The target is a cupin type-2 domain-containing protein.

Target sequence: MEIVNFLRQPAQIESVHGGEGLCRNCRVLGPESFDTPVRFLYYTVLPSGASFGEHTHGDDNEVYLVLEGSGLYSMNGEAASVEAGDVLINKPFAFHFLKNTGDSEMRVLVFEVYNR

Starting antibody Fv, numbered sequentially along each chain: VH: EVKLHQSGAELVNPGASVKISCKAPGYTFTSYNMEWVKQRPGHGLEWIGEIIPRNGRTNYNEKFKDKATFTADTSSNTAYMQLSSLTSDDSAVYYCAKGAGFYWGQGTTVTVSS VL: DIELTQSPSSMYASLGERVTITCKASQDISGVLNWFQQKPGKSPKTLIYHTNRLKDGVPSRFSGSGSGQDYSLIISSLEFEDMGIYYCLQYYSRPLTFGGGTKLELK

Predicted complex (target, then binder):
Amino acid sequence: MEIVNFLRQPAQIESVHGGEGLCRNCRVLGPESFDTPVRFLYYTVLPSGASFGEHTHGDDNEVYLVLEGSGLYSMNGEAASVEAGDVLINKPFAFHFLKNTGDSEMRVLVFEVYNR
Amino acid sequence: EVKLHQSGAELVNPGASVKISCKAPGYTFTSYNMEWVKQRPGHGLEWIGEIIPRNGRTNYNEKFKDKATFTADTSSNTAYMQLSSLTSDDSAVYYCAKGAGFYWGQGTTVTVSS
Amino acid sequence: DIELTQSPSSMYASLGERVTITCKASQDISGVLNWFQQKPGKSPKTLIYHTNRLKDGVPSRFSGSGSGQDYSLIISSLEFEDMGIYYCLQYYSRPLTFGGGTKLELK
């Protein structure tokens, strides 16, 4: 049994995918924690105006779970406004980005699943 | 296939209201913002505002906040824009557009007569 | 509000010519800019999203570039069907704003 509290894990202060601003980026679990094709689980805190830079995925799904805050999300050029409770599914080979457009921190869980 | 279909042309009297519909089948209606855009000859494209069908929230261009009202019906995948207190300046083609203009409706011509 | 200034407002070009249309933002928009083509009597059609990403089905002669405040749409070899008006749009912040348009006519 592995139990991890992502609120208590150390975070790196870094740019995510070359995006705007510096985010608190915590690698909560890596592939070593999974017996199935889950690549990682991250907890990322985006200050106001910060973003995950635009990038293209490989043959996987990447899922963002918005825990707090609001922002602008785009997948393959199609934009959506997102808020807490939204689940964002980045499709294989999709180009996407996420920006915190709110006045407070945006808190996101991120995980990625390989195609079997 | 994404295919935004707007309601037909309107000829209306000054001071009246009009409600334009935008039927949006072919994708998950609640996932994307629906934008509304005005086009007059010589004025290019103007963003009126948007609705987020997932939660009903709206963002209006300040220029249009007293002119336009957005609603969405998630059971019929249809967005609506009501224009009120019409004047000749409101005569234009109005578009709905999905996801920052990635797909556009065919346009609805509104003509305000005397 | 973020202003987008397109240049030129209109132009004539010959078939096979390389055409460049520019869009300058009043502030840094971090590449969050799309390009559209509109033919007479038709709705706008997306060509390029997020600065330089070609929408599926758009001919490869279209490309985009830029960063910060300065963006360009490029047609590498003009074809007859490319006549129309071209617009840029920023969706970096609300309100969304369009450039004034560039009318492209064949010589």
């Amino acid at each position: 049994m592995e139990i991890v509290n992502f609120l208590r894990q150390p975070a790196q202060i870094e740019s995510v995918h070359g995006g705007e601003g510096l985010c608190r980026n915590c690698r909560v679990l890596g592939p070593e924690s999974f017996d199935t094709p889950v690549r990682f689980l991250y907890y990322t805190v985006l200050p106001s105006g910060a973003s995950f830079g635009e990038h293209t995925h490989g043959d996987d799904n990447e899922v963002y779970l918005v825990l707090e805050g609001s922002g602008l999300y785009s997948m393959n050029g199609e934009a959506a406004s997102v808020e807490a409770g939204d689940v964002l599914i980045n499709k294989p080979f999709a180009f996407h980005f996420l920006k915190n457009t709110g006045d407070s921190e945006m808190r996101v869980l991120v995980f990625e699943v390989y195609n079997r | 296939e994404v295919k935004l279909h707007q309601s037909g042309a309107e000829l209306v009297n000054p001071g009246a209201s009009v409600k334009i519909s935008c039927k949006a089948p072919g994708y998950t209606f609640t996932s994307y913002n629906m934008e509304w855009v005005k086009q007059r000859p010589g004025h290019g494209l103007e963003w009126i505002g948007e609705i987020i069908p997932r939660n009903g929230r709206t963002n209006y261009n300040e220029k249009f906040k007293d002119k336009a009202t957005f609603t969405a019906d998630t059971s019929s995948n249809t967005a609506y824009m009501q224009l009120s207190s019409l004047t000749s300046d409101d005569s234009a083609v109005y578009y709905c557009a999905k996801g920052a203009g990635f797909y556009w409706g065919q346009g609805t011509t509104v003509t305000v007569s005397s | 509000d973020i202003e987008l200034t397109q240049s030129p407002s209109s132009m004539y070009a010959s078939l096979g010519e390389r055409v460049t249309i520019t869009c300058k933002a009043s502030q840094d928009i971090s590449g969050v800019l799309n390009w559209f083509q509109q033919k007479p009597g038709k709705s706008p059609k997306t060509l390029i999203y997020h600065t330089n990403r070609l929408k599926d089905g758009v001919p490869s002669r279209f490309s985009g570039s830029g960063s910060g405040q300065d963006y360009s749409l490029i047609i590498s070899s003009l074809e007859f069907e490319d006549m129309g008006i071209y617009y840029c749009l920023q969706y970096y912040s609300r309100p969304l704003t369009f450039g004034g348009g560039t009318k492209l006519e064949l010589k």

All structures and binding changes here are computed predictions, not measurements.

## Step 1: light-chain R53K

Light-chain Arg53, in CDR-L2, hydrogen-bonds to target Thr56 and rests against Phe95. With R53K, binding to the target holds about steady, per the model. Lysine keeps the Phe95 contact but loses the hydrogen bond, and light-chain Tyr49 slips off Phe95. Neither lost contact appears to matter much. The starting design remains the current lead.

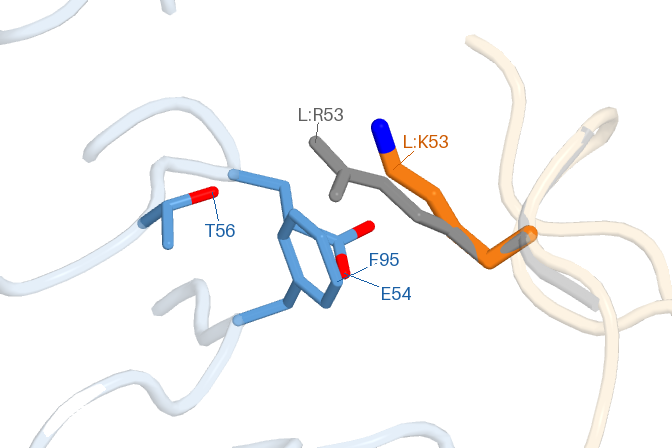
Light-chain R53K, with the old side chain in gray, the new one in orange, and target Glu54, Thr56 and Phe95 in blue. Each close-up shows one of several predicted models, with close polar atoms joined by dashes; the text goes by what most predictions agree on, which may be fewer bonds.

## Step 2: heavy-chain R57V

Heavy-chain Arg57, in CDR-H2, forms a salt bridge with target Glu83. Given R57V, the variant is expected to roughly equal the current lead in binding. Valine makes no lasting target contact, while light-chain Arg94 gains a hydrogen bond to target Ser81. Either the salt bridge is worth little or the new bond offsets its loss. The mutation is not kept.

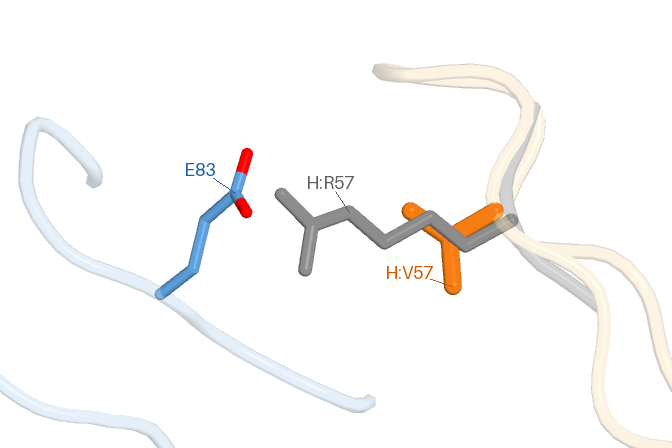
Heavy-chain R57V beside target Glu83.

## Step 3: heavy-chain N33H

Heavy-chain Asn33, in CDR-H1, lies against target Ala80 and Ser81 and hydrogen-bonds to the serine's backbone and side chain. N33H seems to diminish predicted affinity sharply. The variant cannot be placed reliably on the target, so its contacts are unknown. A bulkier imidazole ring probably cannot reproduce the small amide's hydrogen bonds so close to the target strand. Asn33 stays.

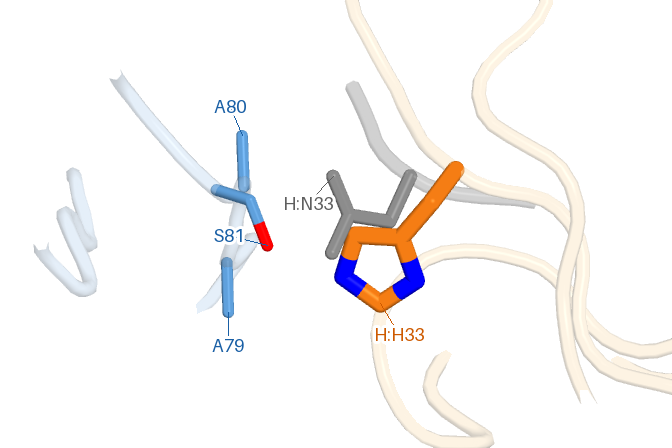
Heavy-chain N33H with target Ala79, Ala80 and Ser81.

## Step 4: heavy-chain I52Y

Heavy-chain Ile52, in CDR-H2, sits against target Ser81. With I52Y, predicted binding goes down steeply, and no dependable binding arrangement emerges. The longer, aromatic tyrosine may crowd the spot where heavy-chain Asn33 and Arg54 bond to the backbone of target Ser81. The current lead keeps isoleucine.

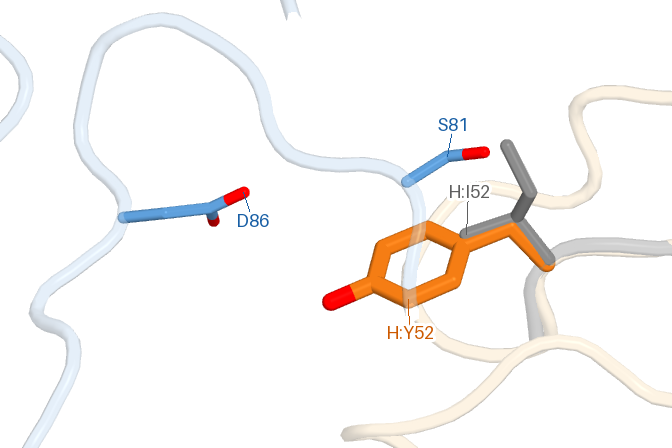
Heavy-chain I52Y, laid onto the earlier design's pose, with target Ser81 and Asp86.

## Step 5: heavy-chain Y103E

Heavy-chain Tyr103, in CDR-H3, touches target Glu78. One would expect the Y103E variant to bind about as tightly as the current lead. The glutamate has no persistent target contact, and light-chain Tyr49 loses its contact with target Phe95. The ring at 103 seems dispensable, and the new acid may stay far enough from Glu78 to escape repulsion. The mutation is not carried forward.

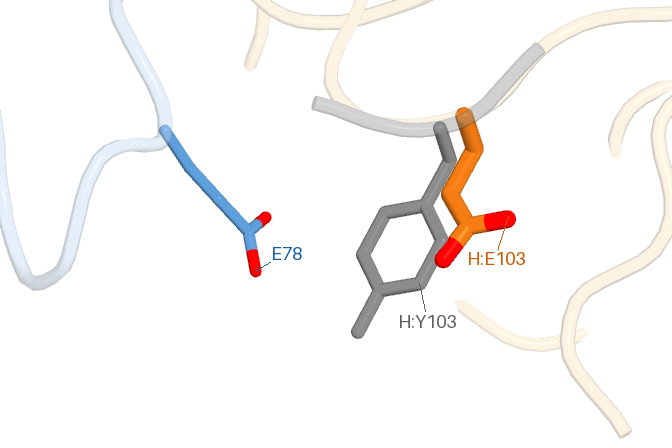
Heavy-chain Y103E near target Glu78.

## Step 6: light-chain Y92L

Light-chain Tyr92, in CDR-L3, lies against target Glu20 and Lys99 and hydrogen-bonds to both. Versus the current lead, the Y92L variant is predicted to be the stronger binder. Leucine retains only the packing against Lys99, and light-chain Asp28 now sits near the like-charged target Glu20. Leucine could suit the hydrocarbon stem of lysine, but these contacts do not explain the gain. Y92L joins the current lead.

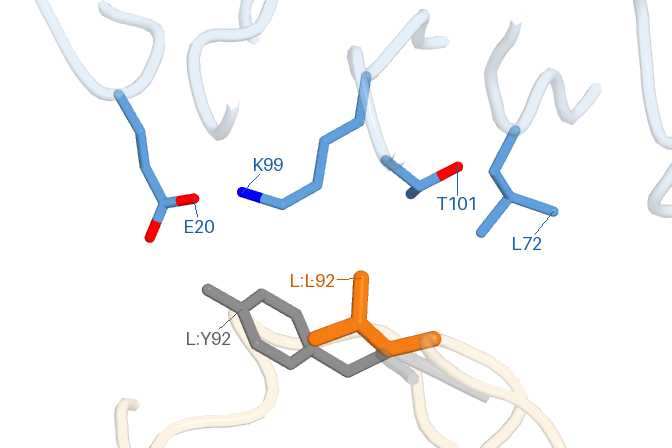
Light-chain Y92L among target Glu20, Leu72, Lys99 and Thr101.

## Step 7: light-chain R53K

With Y92L in place, light-chain Arg53 touches only target Phe95. When R53K is tried on this background, modelled binding is essentially unchanged. Lysine also rests on Phe95, suggesting that either long, positively charged side chain can cover the ring. Arginine is retained.

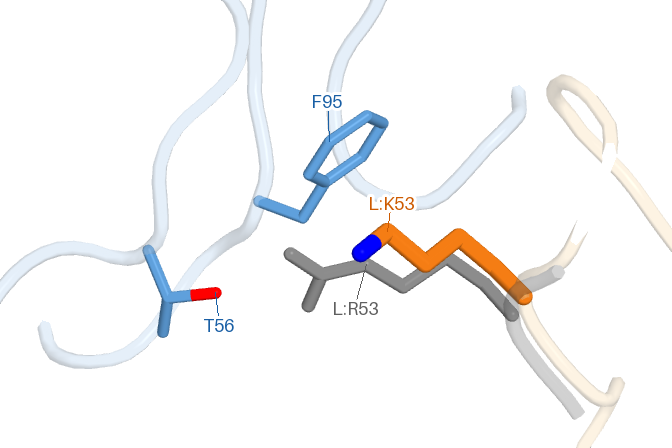
Light-chain R53K with target Thr56 and Phe95.

## Step 8: heavy-chain I52Y

Heavy-chain Ile52 still contacts target Ser81 in the current lead. Given I52Y, the variant is expected to fall far short of that lead in binding. Its position on the target is again uncertain. The repeat supports a local problem of fit that the light-chain change does not relieve, and the mutation is dropped.

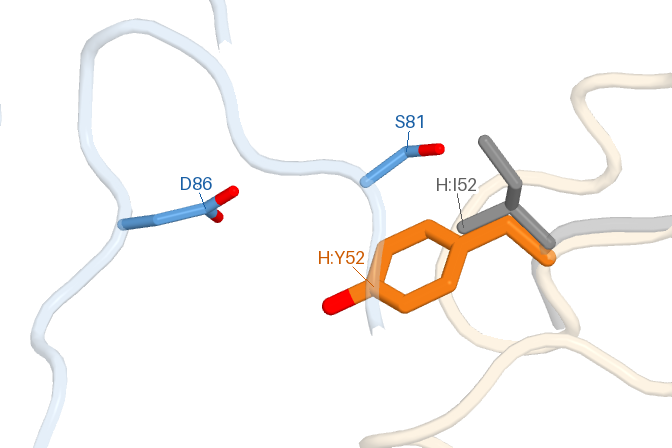
Heavy-chain I52Y superimposed on the earlier design's pose, beside target Ser81 and Asp86.

## Step 9: light-chain Y91E

Light-chain Tyr91, in CDR-L3, rests on target Ala79. Y91E appears to cut computed affinity severely, leaving no trustworthy picture of the complex. A likely cause is that glutamate removes a broad aromatic surface and brings a charge to a nonpolar spot, where shedding water is costly. Tyr91 stays.

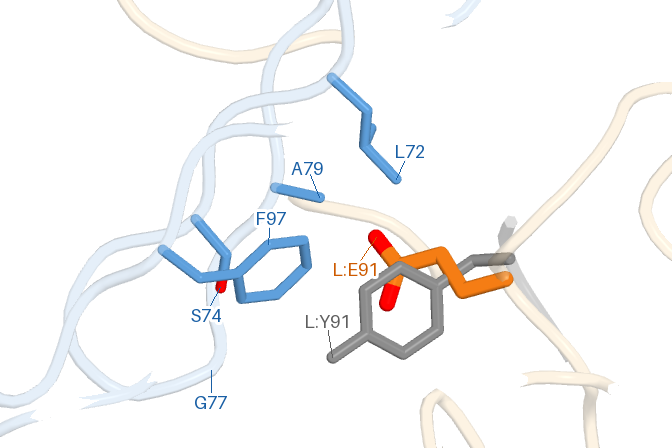
Light-chain Y91E with target Leu72, Ser74, Gly77, Ala79 and Phe97.

## Step 10: light-chain Y49N

Light-chain Tyr49, a framework residue, lies across target Asn76, Gly77 and Phe95. With Y49N, predicted binding falls a long way, and the model cannot settle on how the variant docks. Asparagine is presumably too short and polar to span the surface that the ring covers. The current lead is unchanged.

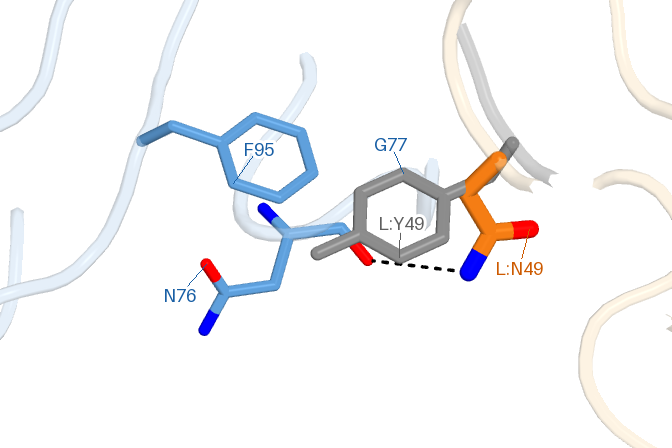
Light-chain Y49N facing target Asn76, Gly77 and Phe95.

## Step 11: heavy-chain A100F

Heavy-chain Ala100, in CDR-H3, only grazes target Ala79. The A100F variant is expected to bind more tightly than the current lead. Phenylalanine reaches target Leu72, Ala79 and Ala80, and probably helps by burying a nonpolar patch that alanine leaves largely uncovered.

The surrounding interface shifts too. Light-chain Val32 meets target Leu72, light-chain Arg53 forms a salt bridge with target Glu54, and light-chain Arg94 hydrogen-bonds to target Ser81. Light-chain Asp28 is no longer close to target Glu20, while heavy-chain Asn33 and Ile52 lose their packing against target Ala80 and Ser81, respectively. A100F is carried forward alongside light-chain Y92L.

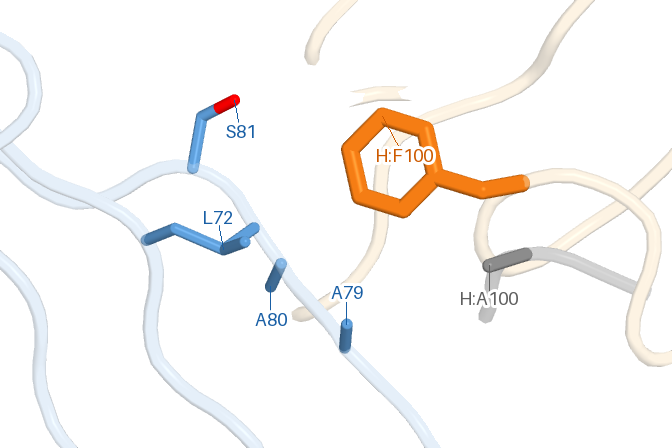
Heavy-chain A100F with target Leu72, Ala79, Ala80 and Ser81.

## Step 12: heavy-chain F102G

Heavy-chain Phe102, in CDR-H3, sits against target Gly77 and Glu78. Versus the current lead, the F102G variant is probably the stronger binder, according to the model. Glycine hardly reaches Glu78, but light-chain Tyr49 now lies against that glutamate and hydrogen-bonds to it, giving up target Asn76. Removing the ring may make room for a partner better suited to a carboxylate. F102G becomes part of the current lead.

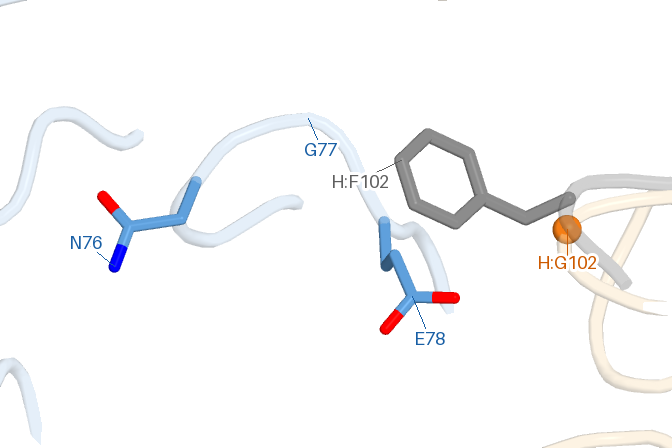
Heavy-chain F102G beside target Asn76, Gly77 and Glu78.

## Step 13: heavy-chain F100M

Heavy-chain Phe100 covers target Leu72, Ala79 and Ala80. With F100M, binding drops, per the model. Methionine holds the alanines but misses Leu72, and light-chain Tyr49 loses its hydrogen bond to target Glu78. New contacts from light-chain His50 to target Glu54 and light-chain Tyr91 to target Ala79 apparently do not compensate. A flexible chain seems to cover this patch less well than a ring. Phe100 stays.

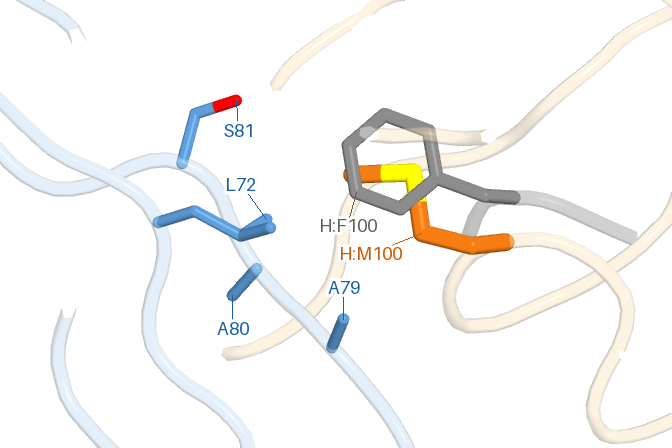
Heavy-chain F100M with target Leu72, Ala79, Ala80 and Ser81.

## Step 14: light-chain S30G

Light-chain Ser30, in CDR-L1, hydrogen-bonds to target Glu20. Given S30G, the variant is expected to bind about as well as the current lead. Glycine loses the bond and merely brushes Glu20. A hydrogen bond to this target loop may be worth little because water can replace it. Serine is retained.

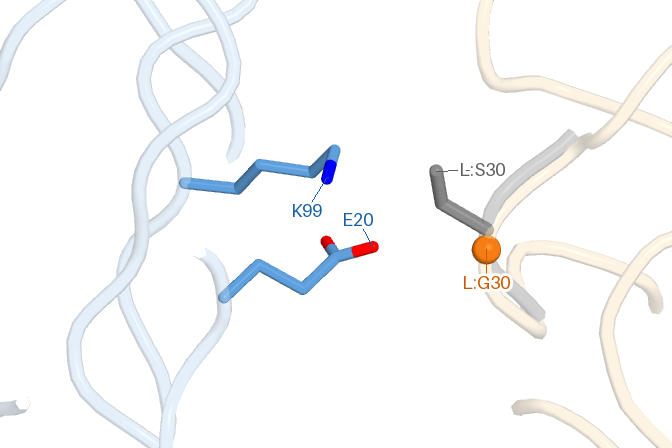
Light-chain S30G near target Glu20 and Lys99.

## Step 15: heavy-chain F100L

Leucine replaces heavy-chain Phe100, whose ring contacts target Leu72, Ala79 and Ala80. F100L seems to diminish predicted affinity greatly. The leucine finds no stable hold on the target. Light-chain Val32 also leaves target Leu72, and light-chain Tyr49 loses its packing and hydrogen bond with target Glu78. Heavy-chain Asn33 and Ile52 regain their earlier packing, and light-chain His50 meets target Glu54. Hydrophobicity alone appears insufficient here, since the shorter, branched side chain probably lacks the reach and flat shape that the patch needs. The mutation is discarded.

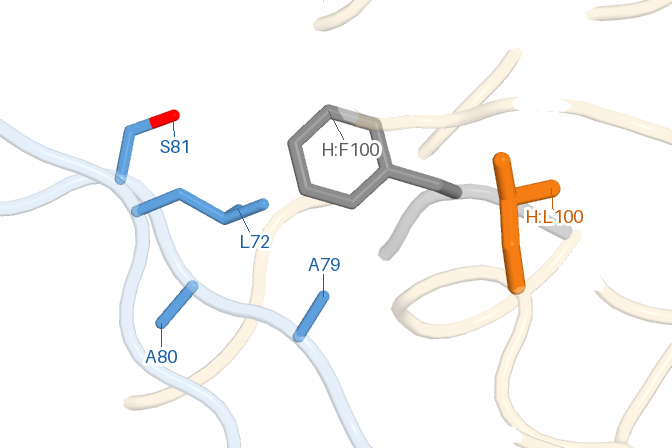
Heavy-chain F100L with target Leu72, Ala79, Ala80 and Ser81.

## The final design

The best design carries light-chain Y92L with heavy-chain A100F and F102G. It is predicted to bind far better than the start, and its interface is modelled with confidence.

Final sequence: VH: EVKLHQSGAELVNPGASVKISCKAPGYTFTSYNMEWVKQRPGHGLEWIGEIIPRNGRTNYNEKFKDKATFTADTSSNTAYMQLSSLTSDDSAVYYCAKGFGGYWGQGTTVTVSS VL: DIELTQSPSSMYASLGERVTITCKASQDISGVLNWFQQKPGKSPKTLIYHTNRLKDGVPSRFSGSGSGQDYSLIISSLEFEDMGIYYCLQYLSRPLTFGGGTKLELK

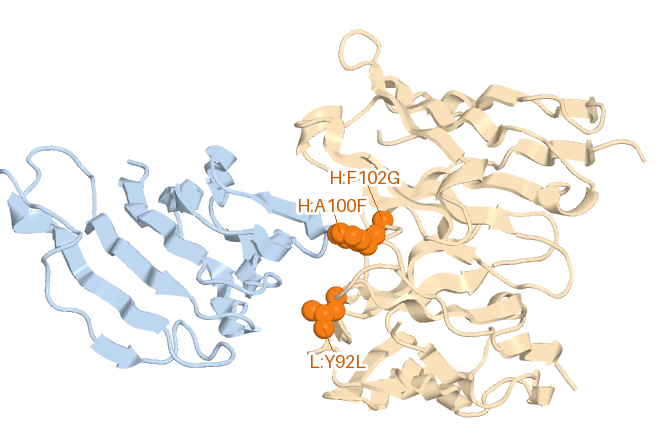
The whole final complex, with the target in pale blue, the binder in pale orange, and side chains that differ from the start as orange spheres.

## What this target wants

The predictions favor aromatic cover for the nonpolar patch at target Leu72, Ala79 and Ala80. Phenylalanine at heavy-chain 100 outperforms alanine, methionine and leucine, with light-chain Val32 and Tyr91 joining it at Leu72. They also favor glycine at heavy-chain 102, light-chain Tyr49 and heavy-chain Lys98 engaging target Glu78, and leucine at light-chain 92 against target Lys99.

Near target Ser81, the model prefers the compact heavy-chain Asn33 and Ile52. Arginines at heavy-chain 54 and 57 and light-chain 53 pair with target Asp86, Glu83 and Glu54, respectively, though none is shown to be essential. Heavy-chain 57 and 103 and light-chain 30 and 53 tolerate the mutations tried, but both tests at 53 precede its salt bridge.

The predictions argue against histidine at heavy-chain 33, tyrosine at heavy-chain 52, an acid at light-chain 91, a short polar residue at light-chain 49, and giving up the ring at heavy-chain 100.